# Tracing replacements in a nanobody against fructose-bisphosphatase

Target, a bacterial fructose-bisphosphatase: MDGSSNIDANVSIGTLFGIYRRKTISTGECTPSDVLQPAKSLVAAGYIVYGSSTMLVYTTGQGVHGFTLDPSVGEFLLSHEEIEIPKRGSIYSCNEANFPLWSEGVRRYVADFKAKPERQAKSRYIGSLVADFHRTLLYGGIFLYPRDKRYPTGKLRLLYEAGPLSFLAQQAGGRGSDGVKPIVDIVPDKVHQRTSLFIGSEEDILEAEDYIKRFGDSL

Starting nanobody, numbered sequentially along the chain: QVQLVESGGGLVQAGGSLRLSCAASGYTGIIFFNGWYRQAPGKERELVAGIIVIKGTTYYADSVKGRFTISRDNAKNTVYLQMNSLKPEDTAVYYCAALVLSQEVPLYWGQGTQVTVSS

Co-folded model of the target and the binder:
């Protein structure tokens, strides 16, 4: 998924936000330490998702709550209190055209997900980061955007994409991972640092990490 | 043309008080978050106090807890920072910020207002 391509296709990428305990806003005079904070330091994170209705979903570290826009009054009304990601799910979400570019661990994980009849696997991929995450938040399973041969350090941005989403997932009882460790614990080295993302139901993410550990993440 | 207009800065003696105001206009959408940030010379800009508008939830940096209070008049789209028991260490340019929910989620900034606390 490419944020600029999605903007051109009427899918908004700019609906995701994070508010950090320390925030540096100067683009010309920032040092790396001024803006580089792990996602566990977020004061708040959230997004707006557009569909049959418009929802605001956010956390301040005290659970994840959803608000639905009432267009007749122009206000967001609480509609989903204390959202929890199912502990595991049947949905896997990724751009499968990239399968040949993935590591052996990732390829095996996705192949086995599909091959096990008891999982009743369903493929869902919208191609919008916020939309694919929103579905994962509500119905469980896994969304993944692994690093691959084209993007050896990953495509998604740690500080302002994967980090805020992983904080939301954690507050909802799920997990966001780079394939090895929780993303919320990673201190970024650079503002635009990229990462793999494996996010969703805790059990599904831990299984993906196990595959990567056992079968390797070499590209 | 989105405008955030700060007022209320100035020179004050240690132990004194100031009240900053920030009025927002010209935006499209709904303000989700207002924040007061400050930047002292040679230091990074830091979030001092914030408010999540929809629920009124507040945040304060440890350095100002118990001394500063953020509040908001929703009818006037104005956020306030009441600063009590001021210390020379509070000397900084104070910036108002607003995070607006629209097609994107832009963060807007005011021009800043100087607060100087003399001993």
């Amino acid at each position: 998924m490419d944020g600029s391509s999605n903007i051109d296709a009427n899918v908004s990428i700019g609906t995701l936000f994070g508010i950090y305990r320390r925030k540096t806003i100067s683009t010309g005079e920032c040092t790396p330490s001024d803006v580089l904070q792990p996602a566990k330091s977020l004061v708040a994170a959230g997004y707006i998702v557009y569909g049959s209705s418009t929802m605001l979903v956010y956390t301040t570290g005290q659970g994840v709550h959803g608000f639905t826009l009432d267009p007749s009054v122009g206000e967001f009304l609480l509609s989903h209190e204390e959202i929890e990601i199912p502990k595991r799910g049947s949905i896997y979400s990724c751009n499968e055209a990239n399968f040949p570019l993935w590591s052996e661990g990732v390829r095996r994980y996705v192949a086995d997900f599909k091959a096990k009849p008891e999982r009743q696997a369903k493929s869902r991929y919208i191609g919008s980061l916020v939309a694919d995450f929103h579905r994962t938040l509500l119905y469980g399973g896994i969304f993944l955007y692994p690093r691959d041969k084209r993007y050896p350090t990953g495509k998604l941005r740690l500080l302002y994409e994967a980090g805020p989403l992983s904080f939301l997932a954690q507050q909802a009882g799920g997990r966001g991972s780079d394939g090895v460790k929780p993303i919320v614990d990673i201190v970024p080295d650079k503002v635009h640092q990229r990462t793999s993302l494996f996010i969703g139901s805790e059990e599904d993410i831990l299984e993906a990490e196990d595959y990567i550990k056992r079968f390797g993440d070499s590209l | 043309q989105v405008q955030l207009v700060e007022s209320g800065g100035g020179l004050v003696q240690a132990g004194g008080s100031l009240r900053l105001s920030c009025a927002a206009s010209g935006y499209t959408g709904i303000i989700f978050f207002n924040g007061w940030y400050r930047q002292a010379p040679g230091k990074e800009r830091e979030l001092v106090a914030g408010i999540i508008v929809i629920k009124g939830t507040t945040y304060y940096a440890d350095s100002v807890k118990g001394r500063f209070t953020i509040s908001r008049d929703n009818a006037k789209n104005t956020v306030y920072l009441q600063m009590n028991s001021l210390k020379p260490e509070d000397t900084a340019v104070y910036y108002c910020a607003a995070l607006v929910l629209s097609q994107e989620v832009p963060l807007y900034w005011g021009q800043g207002t100087q607060v100087t606390v003399s001993s």

All structures and outcomes here came from computational prediction, and none was measured in a laboratory.

## 1. Ile54→Val and Val105→Leu

With Ile54→Val in CDR2 and Val105→Leu in CDR3, predicted affinity was far lower than for the starting parent sequence. Ile54 had rested against target Tyr58, Phe67 and Phe76, and Val105 against target Thr15 and Phe17. Both replacements kept an aliphatic side chain, so size or shape may have mattered, but the variant could not be placed reliably.

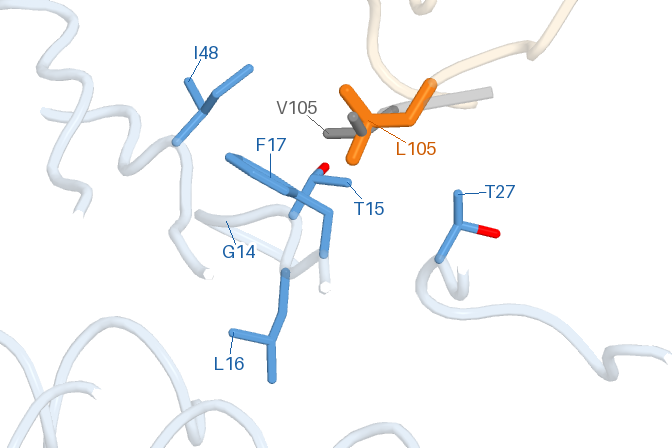
Val105→Leu, with the old side chain gray, the new one orange, and target residues including Thr15, Phe17 and Ile48 blue. In every panel, a dashed line is a polar contact in that particular model; a bond that most other predictions lack is treated as absent in the text.

## 2. Lys55→Asp and Ser102→Gly

The variant carrying Lys55→Asp in CDR2 and Ser102→Gly in CDR3 was predicted to bind much more weakly. Lysine, with its long hydrocarbon stem, had lain against target Phe67, whereas aspartate hydrogen-bonded to target Tyr58. Position 102 lost its backbone hydrogen bond to target Tyr50. The nanobody also shifted: its Leu101 reached target Phe17, but its Val105 left target Thr15 and Phe17.

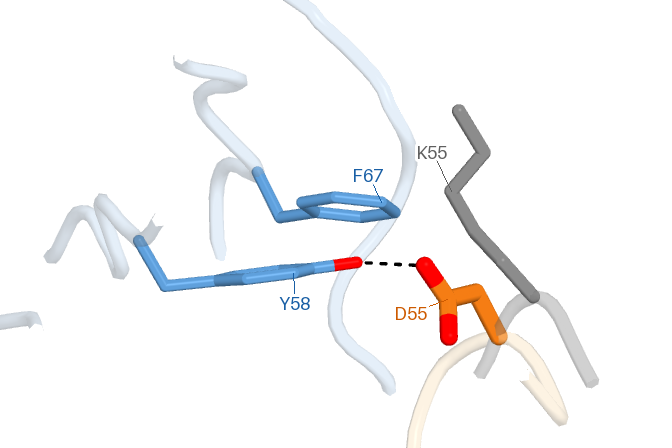
Lys55→Asp beside target Tyr58 and Phe67.

## 3. Tyr59→His and Glu104→Gly

Tyr59→His in CDR2 and Glu104→Gly in CDR3 were expected to give a far weaker binder. The smaller, more polar histidine kept tyrosine's contact with target Val43. Glu104 had lacked a consistent partner, and glycine only grazed target Gly14. These contacts did not explain the loss.

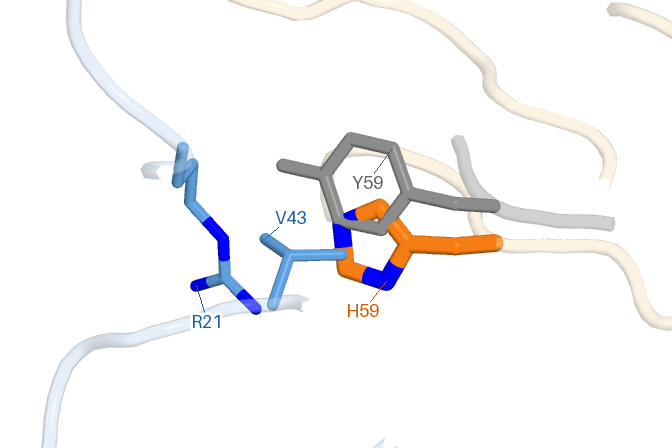
Tyr59→His near target Arg21 and Val43.

## 4. Phe33→Leu and Tyr59→Phe

Predicted affinity was much lower after Phe33→Leu in CDR1 and Tyr59→Phe. Position 33 still met target Ile19, and position 59 still met target Val43. Losing an aromatic ring at one site or a hydroxyl at the other may have been costly, although the contacts offered no clear cause.

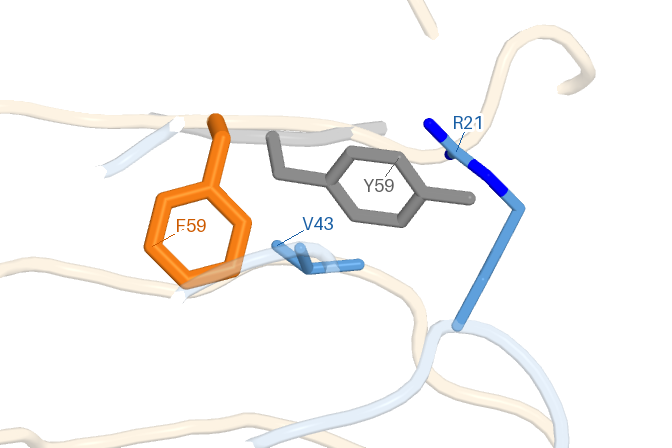
Tyr59→Phe with target Arg21 and Val43.

## 5. Tyr59→Pro and Leu99→Asp

Combining Tyr59→Pro with Leu99→Asp in CDR3 gave far lower predicted affinity, and no dependable binding geometry emerged. Leu99 had nestled against target Phe17 and Ile19, a nonpolar setting likely to disfavor a carboxylate. Proline removed the ring that had met target Val43 and may also have strained the backbone.

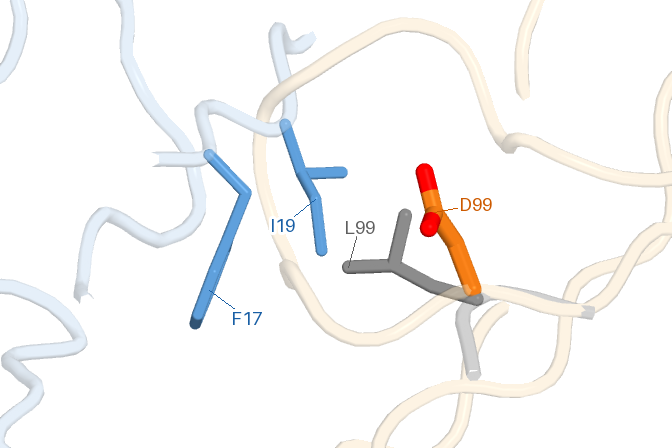
Leu99→Asp, overlaid on the parent's pose, with target Phe17 and Ile19.

## 6. Phe32→Ile and Phe33→Pro

With Phe32→Ile and Phe33→Pro in CDR1, the nanobody was expected to be a much weaker binder. Phe32 had spanned target Phe17, Leu56 and Tyr58, while Phe33 covered target Ile19. Removing both rings plausibly cost hydrophobic burial, and proline may have bent the loop, but the variant's placement was too uncertain to tell.

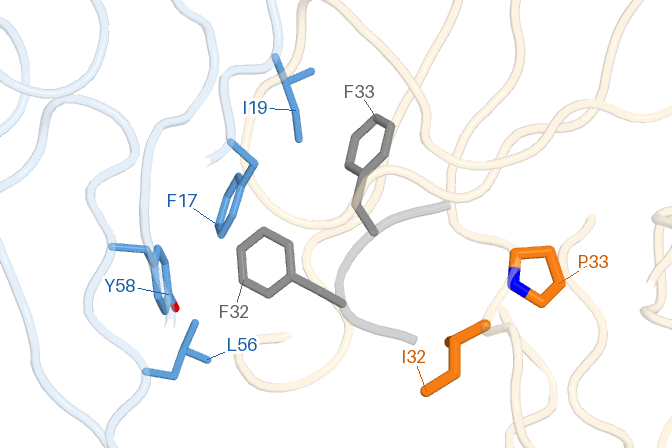
Phe32→Ile and Phe33→Pro, superimposed on the parent's pose, with target Phe17, Ile19, Leu56 and Tyr58.

## 7. Phe33→Val and Leu107→Asn

Phe33→Val and the CDR3 replacement Leu107→Asn produced a variant predicted to bind far more weakly. Phe33 had contacted target Ile19, which a short valine might struggle to reach, while Leu107 had made no lasting contact. Without a trustworthy model of the complex, the cause remained open.

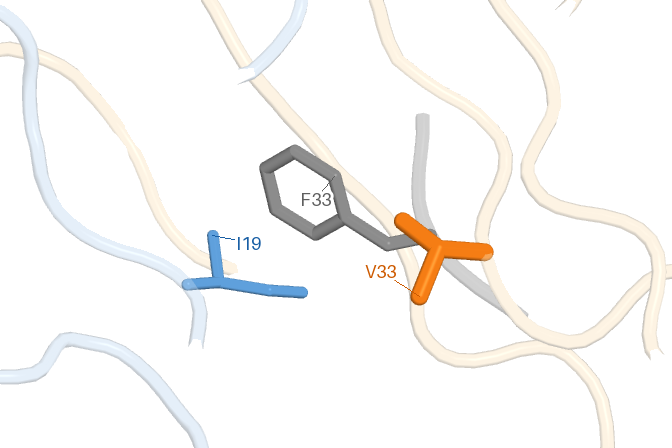
Phe33→Val next to target Ile19.

## 8. Ile54→Leu and Leu101→Val

Predicted affinity was lower with Ile54→Leu and the CDR3 replacement Leu101→Val. Leu54 kept target Phe67 but lost Tyr58 and Phe76, suggesting that isoleucine's branching suited this aromatic cluster. Val101, though shorter, retained target Ile48, Leu56 and Phe76. The visible loss lay at position 54, but either replacement could have contributed.

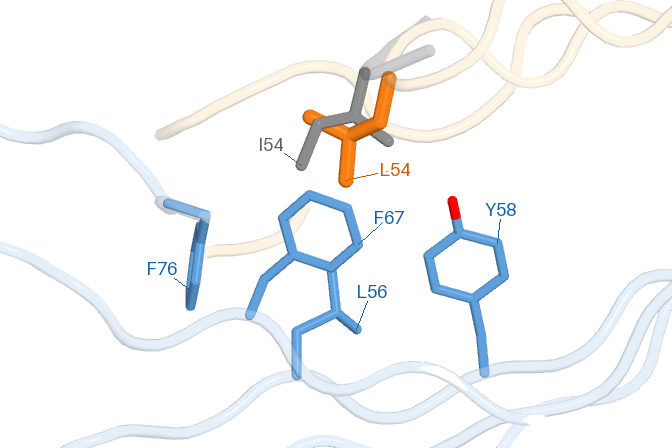
Ile54→Leu among target Leu56, Tyr58, Phe67 and Phe76.

## 9. Tyr59→Arg and Val105→Ile

A far weaker binder was expected from Tyr59→Arg with Val105→Ile. Ile105 kept target Thr15 and Phe17, adding contact with target Ile48 and a backbone hydrogen bond to target Ser26. Arg59 still touched target Val43 but brought positive charge close to target Arg21. Repulsion may have outweighed the added contacts.

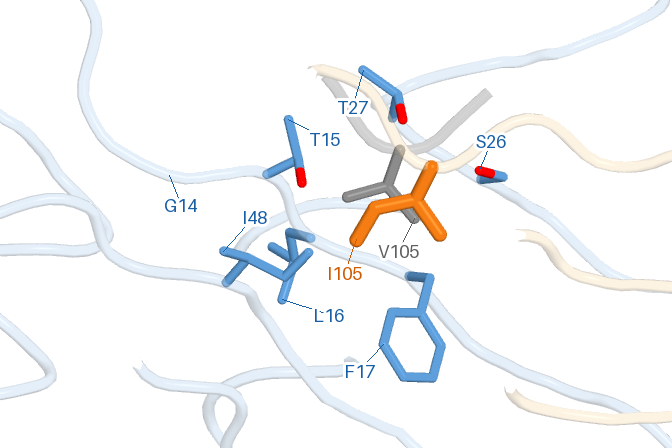
Val105→Ile with target residues including Thr15, Phe17, Ser26 and Ile48.

## 10. Tyr59→Arg and Ser102→Lys

Pairing Tyr59→Arg with Ser102→Lys left predicted affinity much lower. In the parent sequence, Tyr59 met target Val43 and Ser102 formed a backbone hydrogen bond to target Tyr50. Two long, positive side chains may have fitted these sites poorly, though the new contacts could not be read reliably.

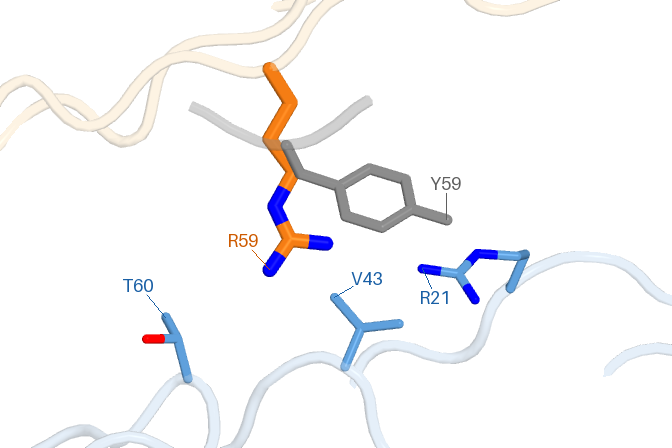
Tyr59→Arg near target Arg21, Val43 and Thr60.

## 11. Leu101→Ile and Glu104→Gly

After Leu101→Ile and Glu104→Gly, predicted affinity was essentially unchanged, and the parent sequence was retained. Isoleucine, similarly nonpolar, preserved leucine's contacts with target Ile48, Leu56 and Phe76. Glycine replaced an unengaged glutamate and merely brushed target Gly14 and Tyr50. Its tolerance here hinted that Tyr59→His had been the costlier replacement in variant 3.

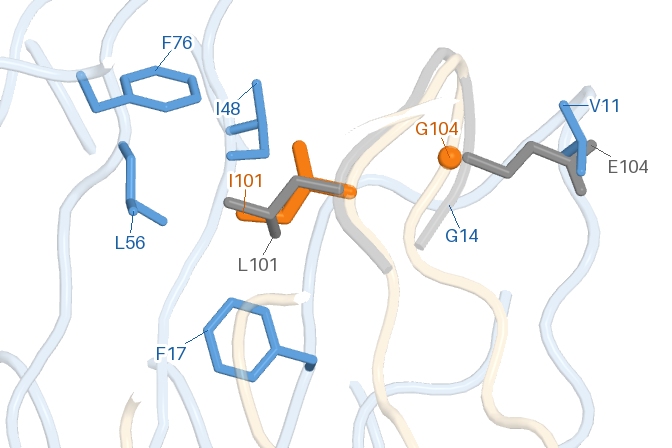
Leu101→Ile and Glu104→Gly with target residues including Gly14, Ile48, Leu56 and Phe76.

## 12. Phe33→Leu and Tyr59→His

The nanobody bearing Phe33→Leu and Tyr59→His was predicted to bind much more weakly. The side chains that had met target Ile19 and Val43 both became smaller, and no convincing arrangement of the complex was found. This agreed with variants 3 and 4 without separating the two effects.

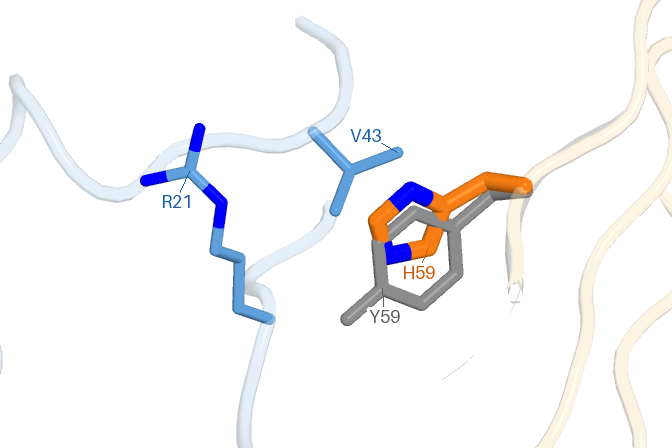
Tyr59→His, overlaid on the parent's pose, beside target Arg21 and Val43.

## 13. Thr57→Ser and Gln103→Arg

With Thr57→Ser in CDR2 and Gln103→Arg in CDR3, predicted affinity was higher, and this variant became the parent sequence. Neither residue at position 57 engaged the target consistently. Gln103 had only skimmed target Thr15 and Tyr50, whereas Arg103 made a backbone hydrogen bond to Thr15. That bond may have steadied CDR3, although neither replacement was tested alone.

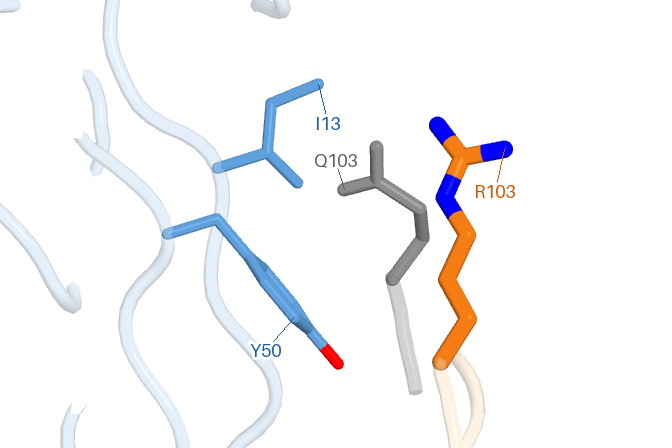
Gln103→Arg with target Ile13 and Tyr50.

## 14. Tyr59→Lys and Arg103→Trp

Tyr59→Lys and Arg103→Trp were expected to make a far weaker binder than the new parent sequence. There, Tyr59 touched target Val43 and hydrogen-bonded to target Arg21, while Arg103 bonded to target Thr15. Lysine might have repelled Arg21, and bulky tryptophan might have disturbed CDR3, but the variant's position was unresolved.

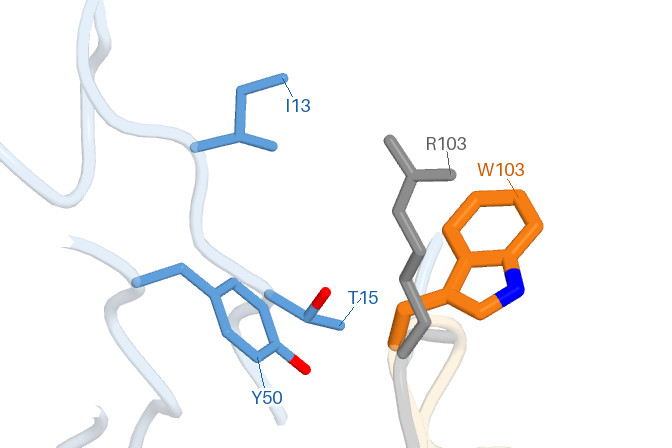
Arg103→Trp, superimposed on the parent's pose, with target Ile13, Thr15 and Tyr50.

## 15. Lys55→Gly and Leu101→Ile

Lys55→Gly together with Leu101→Ile gave much lower predicted affinity. Glycine gave up target Phe67, as aspartate had, and Ile101 held target Ile48 and Leu56 but lost Phe76. Binder Ile54 traded its packing against target Tyr58 for a backbone hydrogen bond. Framework Glu44 lost contact with target Val35, and framework Arg45 lost its backbone bond to target Lys23, suggesting a wider disturbance.

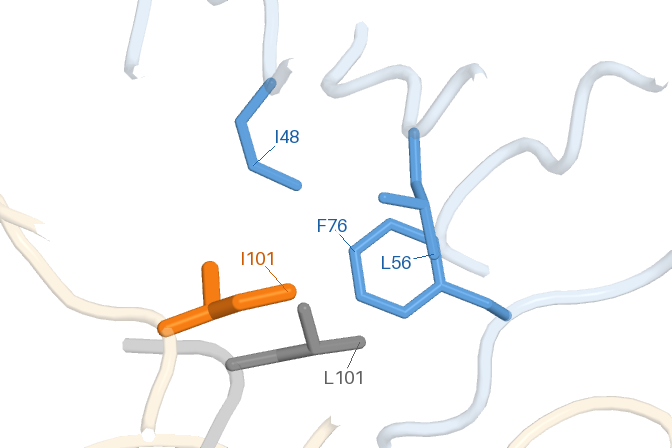
Leu101→Ile among target Ile48, Leu56 and Phe76.

## 16. Ile30→Ser and Leu107→Met

The variant with Ile30→Ser in CDR1 and Leu107→Met was predicted to bind more tightly and became the parent sequence. Serine relinquished isoleucine's contact with target Phe76. Leu107 had by then leaned on target Ile25, whereas the more flexible methionine only grazed target Ile19 and Ser26. Binder Ser102 also lost its bond to target Tyr50, so the contacts did not account for the gain.

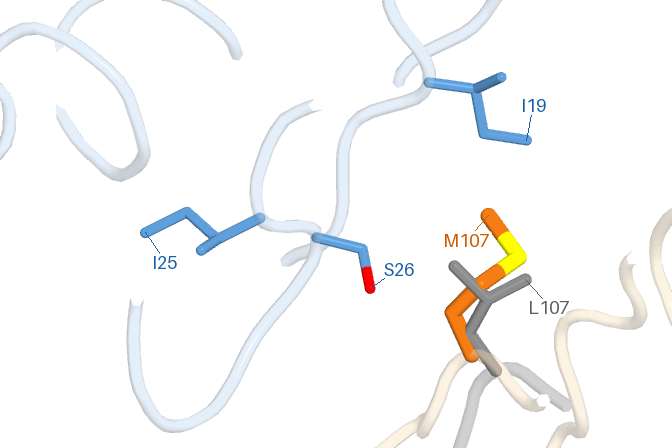
Leu107→Met near target Ile19, Ile25 and Ser26.

## What this target wants from a binder

The best design carried Ile30→Ser, Thr57→Ser, Gln103→Arg and Leu107→Met, and its predicted affinity was far higher than the starting nanobody's.

Final sequence: QVQLVESGGGLVQAGGSLRLSCAASGYTGSIFFNGWYRQAPGKERELVAGIIVIKGSTYYADSVKGRFTISRDNAKNTVYLQMNSLKPEDTAVYYCAALVLSREVPMYWGQGTQVTVSS

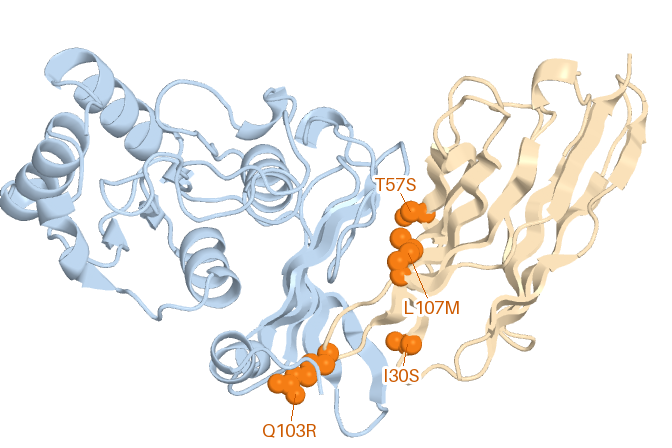
The whole final complex, with the target pale blue, the binder pale orange and side chains differing from the start as orange spheres.

The predictions favored a closely fitted hydrophobic core. In the confidently modelled final interface, the binder's aromatic Phe32 and Phe33 covered target Phe17, Ile19, Leu56 and Tyr58. Its aliphatic Leu99, Leu101 and Val105 met an overlapping patch extending to target Ile48 and Phe76. In CDR2, branched Ile52 and Ile54 and the long Lys55 lay against the target's aromatic rings, and tyrosine remained the preferred residue at 59, beside target Val43.

Polar contacts complemented that core. Framework Glu44 formed a salt bridge with target Arg22, while framework Arg45 and Leu47 paired backbones with target Lys23 and Arg21. Binder residues 103 to 105 made backbone hydrogen bonds to target Thr15 and Thr27.

The predictions disfavored variants that removed the CDR1 rings, reshaped Ile54, shortened Lys55, put charge at 99 or replaced Tyr59, including with positive residues near target Arg21. Gains came from replacements outside the core, at binder positions 30, 57, 103 and 107. Because replacements always came in pairs, these single-position preferences remained inferences.